# Shaping a minibinder against a Legionella phage envelope protein

The target is a phage envelope protein from Legionella, possibly a single domain of it: MIDAINTIKASLKKCYENDSDFLEHVNKIAAVGVKAYKVNLRNKSITYYFTDDSIHQEELLMPMAFRFGEFDQQKLANALEEVQKKIITYPEFLERITIAGINRYGVFIDEAKVIYYGERGSVTEYFPLSRKHG

The starting design is a helical minibinder of 86 residues: SVEKEAKKLEKMFAEIVAEFEKLYEEMGDTSPEYKKERKKLIKKIKKFLKLVKKLLKDPKLSEEKRSTFKIFRNFAIMFLRTLERM

Backbone model:
Amino acid sequence: MIDAINTIKASLKKCYENDSDFLEHVNKIAAVGVKAYKVNLRNKSITYYFTDDSIHQEELLMPMAFRFGEFDQQKLANALEEVQKKIITYPEFLERITIAGINRYGVFIDEAKVIYYGERGSVTEYFPLSRKHG
Amino acid sequence: SVEKEAKKLEKMFAEIVAEFEKLYEEMGDTSPEYKKERKKLIKKIKKFLKLVKKLLKDPKLSEEKRSTFKIFRNFAIMFLRTLERM
């Protein structure tokens, strides 16, 4: 348990450094028994769910309050493309999706999907498995 | 020394965060005073980014501090781009 938590913290730190991306984060935390995690942008928390149903919560390391815009799928898609292409950093991605009206999202590792939630809608995105889709 | 420069930049970053929070909270203000403070903070962040870039190239910087300043750099980039959009 403590080793898994330290792995989660180290992987998150690499994301903030922009030295790790989403897929690398997912792969590292899955290896230590995480099946899902949920990011709440309104209260700045990240909750990790383990295969044994235990949970671990981290604080989202963002130094300012977010401003939430209207739900906008195109703005979300643009932010996703830019962070994947490393045009924007991880902190910028988080701010950009709040502008797109996203207030929380869930990453469901077993289903290889992310659900982005706005106040009045959601978008489901799928991500490749590392060994099959690289 | 690299330690003295790191301490200076840690203090400078803390000042930038406080100044950004104030301007971000007051986003939408059109007064000349607000616009002047926004322009002043943009300059300060650009100076900070130049100094951090130099610090991150110094091989004497510890790995712990290197991680810290990479994170600070990324927050400062976000602040700068946010201020430039306003």

On the target, the site takes in a helix end and the following loop (K13 and Y16 through D19), a largely hydrophobic loop (L61 through R67), and a stretch from I87 to I99 that includes P91, E92 and E95. The binder's third helix reaches all of these regions, while its first helix lies along the hydrophobic loop.

Every structure here is a prediction, and every change in binding is a model's assessment of that structure, with nothing measured. Each variant is built on and compared with the incumbent, the best design up to that point.

## The third helix and the binder's periphery

The first variant combines I71V and F75A in the third helix, where I71 rests against target Y16 and E17, and F75 covers target P63 and P91. Computed binding goes down sharply. V71 keeps only Y16 and A75 only P63, while binder R73 loses its hydrogen bond to the E17 backbone and M78 leaves P63. Shrinking both side chains probably leaves hydrophobic surface poorly covered, though their shares of the loss cannot be separated.

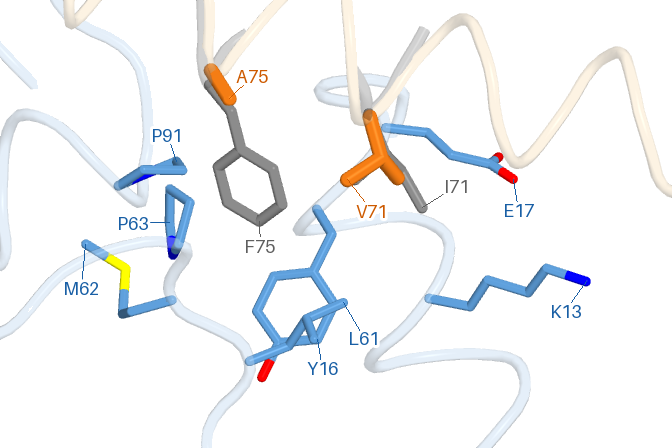
I71V and F75A near target Y16, E17, P63 and P91, with old side chains in gray, new ones in orange and target residues in blue. Throughout, dashed lines are the polar contacts of just the one model drawn; the text goes by what most predictions agree on, which may be fewer bonds.

P32E replaces a proline in the second helix that has no steady contact with the target. Predicted binding is essentially unchanged. The glutamate makes no lasting contact either, so the starting design remains the incumbent.

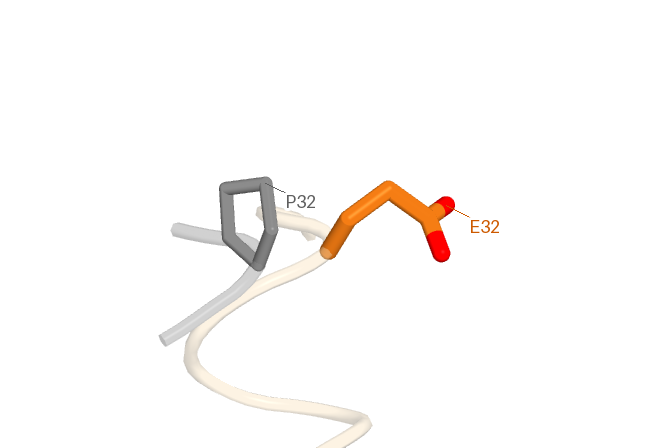
P32E, with no target residue near enough to be drawn.

M27G removes the side chain of a binder loop residue that leans on target R67. Computed binding holds level, and the replacement is not kept. Glycine gives up the contact, which suggests that it contributes little.

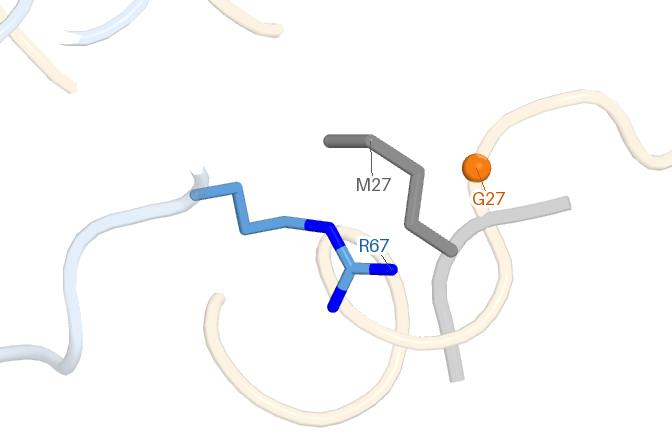
M27G beside target R67.

## Facing target Y16 and E17

Next come I71M and N74K. Binder I71 touches target Y16 and E17, and N74 hydrogen-bonds to the backbone of both. This variant is predicted to bind far more weakly. M71 touches only Y16, and K74 lies against E17 and N18 without the backbone bonds. Binder F75 picks up Y16, but K70 loses its salt bridge to target D19 and R73 its bond to E17. A long lysine may fit poorly so close to the target's backbone, although the methionine could also contribute.

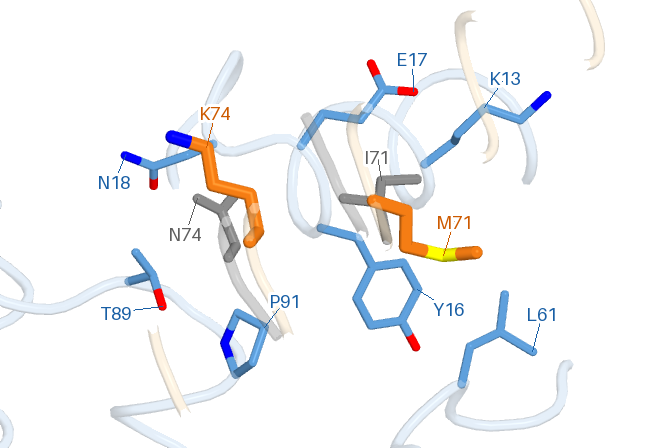
N74K and I71M near target Y16, E17 and N18.

N74R changes the same backbone-bonding asparagine, alongside R85N, which replaces the binder's salt-bridge partner for target E95. The pair is predicted to impair binding severely. The model cannot place this binder with confidence, so there are no new contacts to interpret. Crowding at 74 and loss of the charge pair are both plausible causes.

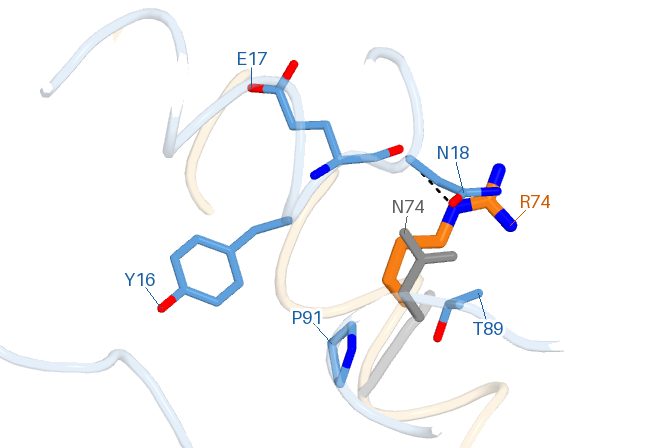
N74R with target Y16, E17 and N18.

K4E reverses a charge early in the first helix, at a residue with no regular target partner. Computed binding hardly moves. The glutamate also stays out of the interface, and the incumbent keeps its lysine.

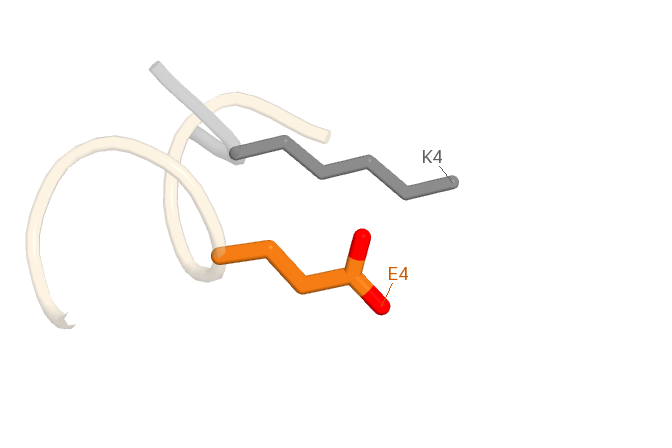
K4E, with no target residue within drawing distance.

I71L and N74P again alter the binder's side-chain and backbone contacts with target Y16 and E17. The result is a large drop in computed binding. L71 still reaches both residues, but P74 merely touches E17. Binder R73 loses its bond to the E17 backbone, and S67 switches from target E17 to K13. Proline cannot donate a hydrogen bond and tends to distort helices, making it the likelier cause, though it is not tested alone.

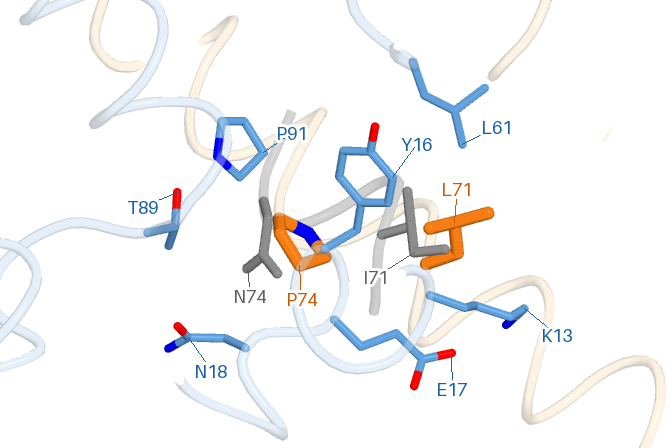
N74P and I71L near target K13, Y16 and E17.

## The hydrophobic loop and its flanks

In the first helix, E21Q changes a residue lying against target M64, and E25D shortens one with no steady contact. Computed binding goes up, and both replacements enter the incumbent. Q21 touches M64 and A65 and hydrogen-bonds to the A65 backbone, while D25 forms a backbone hydrogen bond with target R67. Binder Y24 gains F66, though R73 loses its bond to E17. Unlike glutamate, glutamine can donate a bond to a backbone carbonyl, which may help, but the gain belongs to the pair.

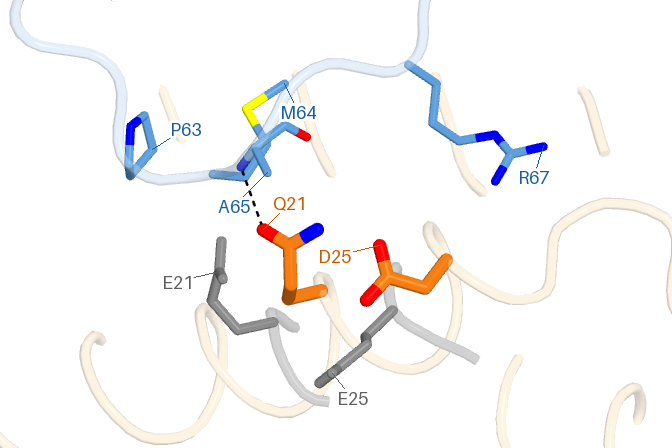
E21Q and E25D along target P63, M64, A65 and R67.

R73K and R81T replace arginines in the third helix. Binder R73 now only grazes target E17, whereas R81 forms a salt bridge with E92 and a hydrogen bond to the I87 backbone. Predicted binding stays about the same, so neither is adopted. K73 has no steady contact, and T81 hydrogen-bonds to E92. The salt bridge appears dispensable, perhaps because the new bond compensates.

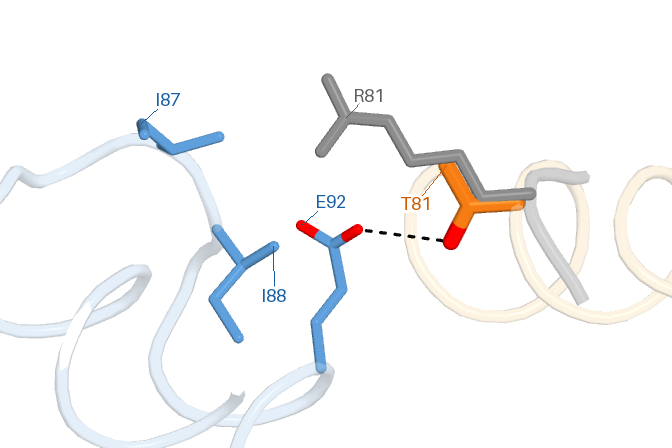
R81T beside target I87, I88 and E92.

F75Y and M78F enlarge central binder residues. F75 contacts target L61, M62, P63 and P91, and M78 spans M62 through M64 plus P91, E92 and E95. Together they are predicted to weaken binding greatly. Y75 retains its partners and adds a hydrogen bond to the L61 backbone, but F78 loses M62, P63 and P91. Binder D25 and M27 also let go of target R67. The extra bulk may disturb the fit along the loop by more than the new bond can repay.

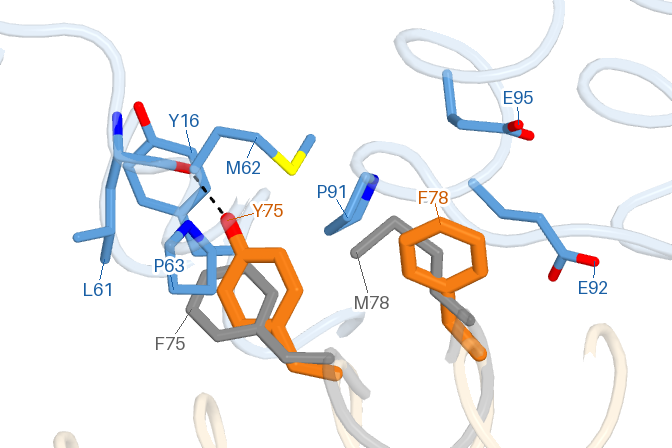
M78F and F75Y among target L61, M62, P63, P91, E92 and E95.

N74S, made alone, shortens the binder residue that bonds to the backbone of target Y16 and E17. The variant is predicted to bind more tightly and becomes the incumbent. S74 keeps just the bond to Y16, so the contacts alone do not explain the gain. A small polar side chain may sit more comfortably here, which would also fit the results with lysine, arginine and proline.

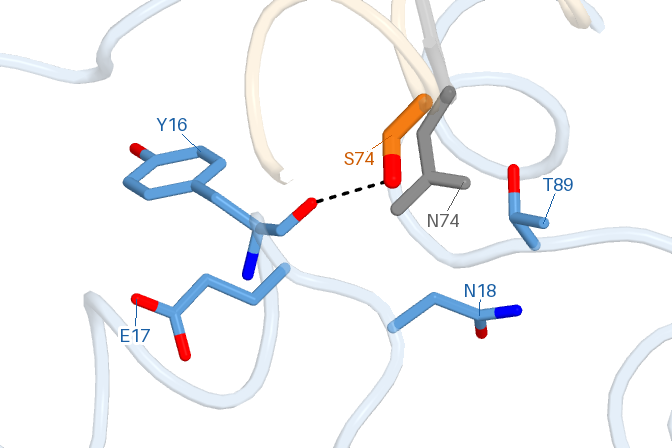
N74S near target Y16, E17, N18 and T89.

Y24H comes with M27D. Binder Y24 lies across target M64, F66 and R67 and hydrogen-bonds to E95, while M27 touches R67. Computed binding falls. H24 contacts only R67, now with a backbone hydrogen bond, and D27 forms a salt bridge to the same arginine. Binder T82 gains a bond to E95, and D25 loses its bond to R67. Since position 27 earlier tolerated glycine, the loss of tyrosine's broad coverage is the more probable explanation.

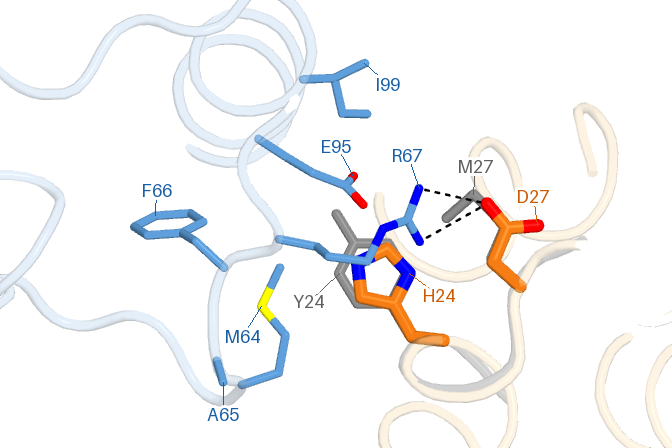
Y24H and M27D near target M64, F66, R67 and E95.

## Across the contact face, from Y16 to R96

I71F puts a ring where the binder meets target Y16 and E17. It is paired with R85K, at an arginine that in this incumbent sits near the like-charged target R96. The combination is predicted to impair binding. F71 trades E17 for L61, and binder M78 and F79 both slip off P63. K85 remains near R96 with the same charge, so a shift caused by the bulky ring seems the likelier reason.

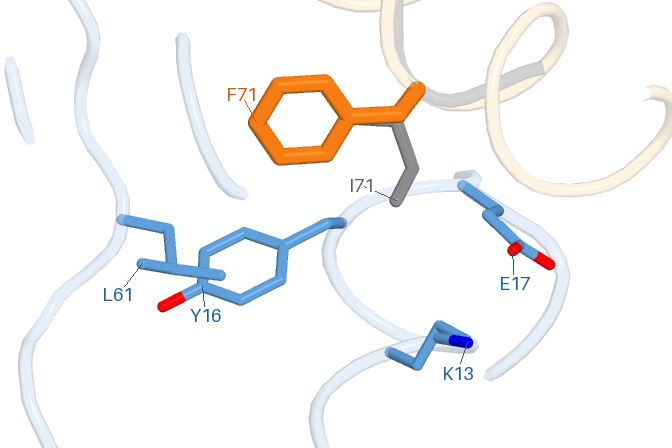
I71F with target K13, Y16, E17 and L61.

F20Y adds a hydroxyl to the binder ring touching target M64, while I71V trims the contact with Y16 and E17. This variant is predicted to bind more weakly. Y20 keeps M64 and hydrogen-bonds to E95, but binder Y24 loses both of those interactions and M78 leaves P63. V71 touches K13 and Y16 and no longer reaches E17. The new tyrosine may simply displace the existing one, and valine may fill its space less well than isoleucine.

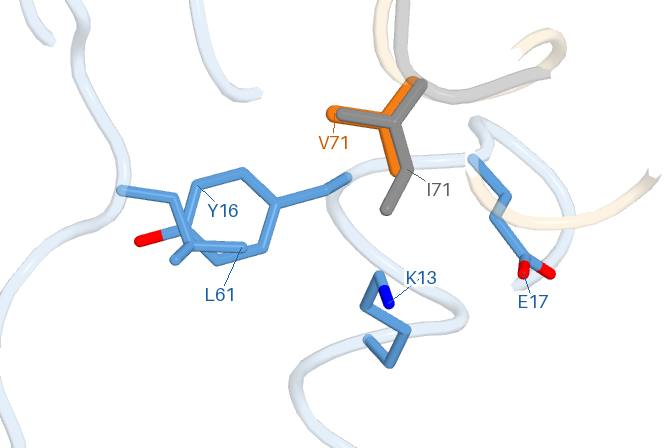
I71V near target K13, Y16, E17 and L61.

F79L replaces a binder ring resting on target P63. Computed binding shows no real change, and phenylalanine stays. L79 only brushes P63, M64 and F66. Binder Q21 loses its hold on M64 and A65, and Y24 moves its hydrogen bond from E95 to the R67 backbone. New contacts from F20 to target F66 and from S74 to P91 may balance the losses.

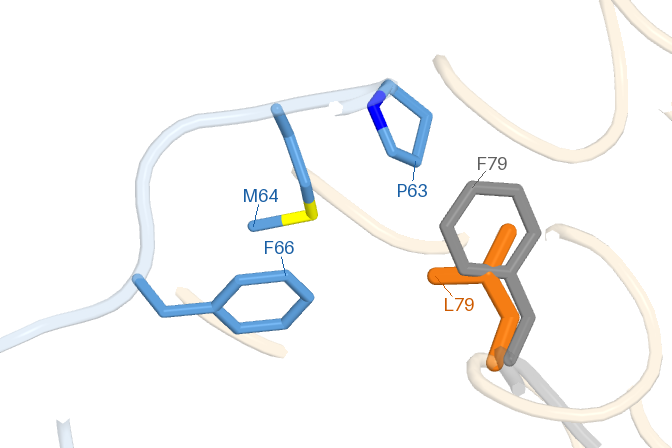
F79L beside target P63, M64 and F66.

F20Q makes the binder's contact with target M64 polar, and M78F replaces the methionine lying among M62, P63, M64, P91 and E92. Computed binding goes down. Q20 still touches M64, while F78 gains F66 and E95 but loses M62 and P91, as it did alongside F75Y. A rigid ring may follow this surface less well than flexible methionine, and glutamine offers M64 less hydrophobic cover. Neither effect is isolated.

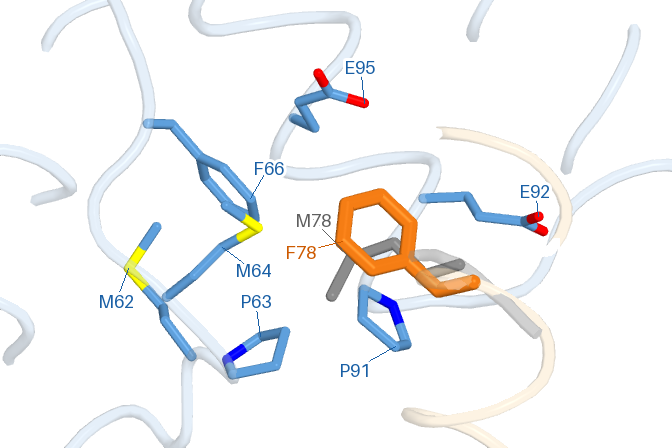
M78F among target M62, P63, M64, F66, P91, E92 and E95.

K70E reverses the charge of a binder residue that touches target E17 and forms a salt bridge with D19. Predicted binding is about level, leaving the incumbent in place. E70 keeps the E17 contact without the bridge. Charge pairs exposed to water often contribute little, which may be the case here.

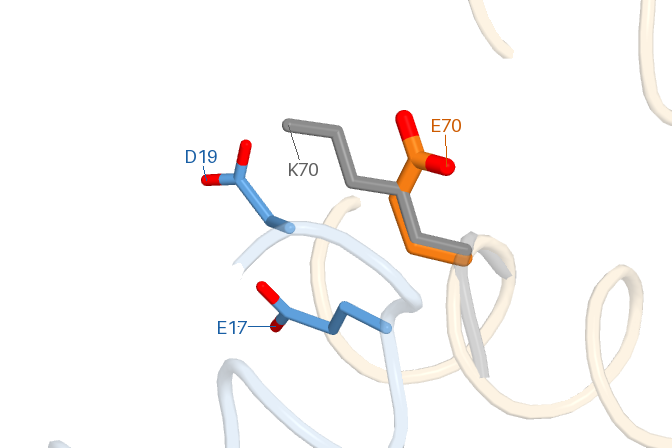
K70E beside target E17 and D19.

T82S and R85K are conservative replacements at binder residues that, respectively, skim target E95 and sit near R96. Computed binding is much the same, and neither is retained. Both new residues keep those positions, while binder M78 gains E95 and Y24 loses M64. This tolerance supports the inference that I71F drove the earlier loss with R85K.

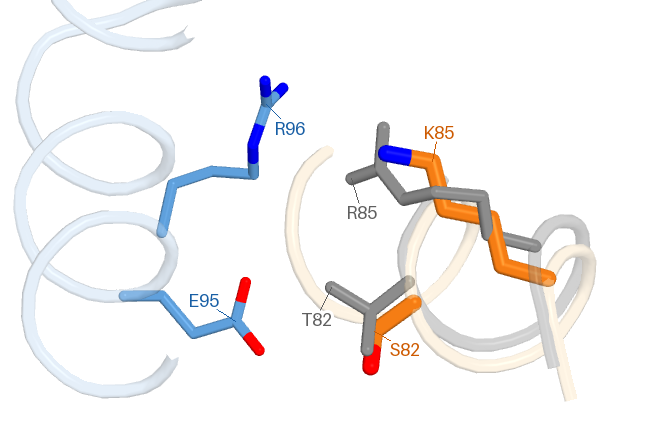
R85K and T82S near target E95 and R96.

## What the target wants from a binder

The best design overall carries E21Q, E25D and N74S, and is predicted to bind more tightly than the start, with a confidently modelled interface: SVEKEAKKLEKMFAEIVAEFQKLYDEMGDTSPEYKKERKKLIKKIKKFLKLVKKLLKDPKLSEEKRSTFKIFRSFAIMFLRTLERM

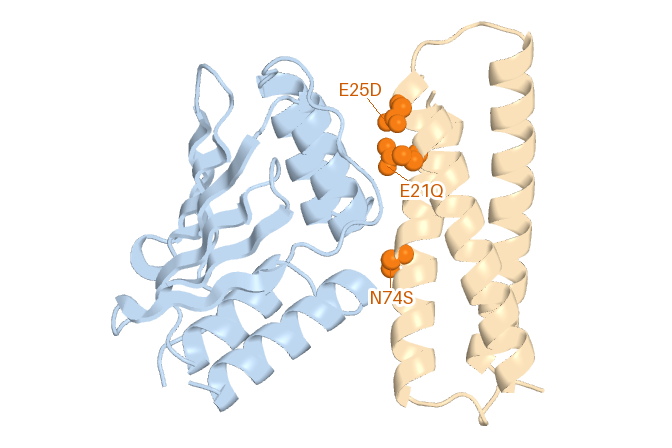
The final complex, with the target pale blue, the binder pale orange and side chains that differ from the start as orange spheres.

The predictions favor a closely fitted hydrophobic center. Binder I71 meets target Y16 and E17, F75 and M78 cover the surface around P63 and P91, and F20 and Y24 lie against M64. That suggests keeping isoleucine at 71, methionine at 78, phenylalanine at 20 and 75, and tyrosine at 24. Every variant altering these positions lowers computed binding, although each carries a second replacement.

Around that center, the model favors polar groups that reach the target's backbone. Serine at 74 is the only gain traced to a single replacement, and Q21 with D25 helps as a pair along target A65 and R67.

Binder positions 4, 27, 32, 70, 73, 79, 81 and 82 appear tolerant of the changes tried, as does lysine at 85, and individual salt bridges seem a low priority. The predictions argue against long side chains or proline at 74, new aromatic rings at 71 or 78, and giving up hydrophobic coverage for an extra polar contact.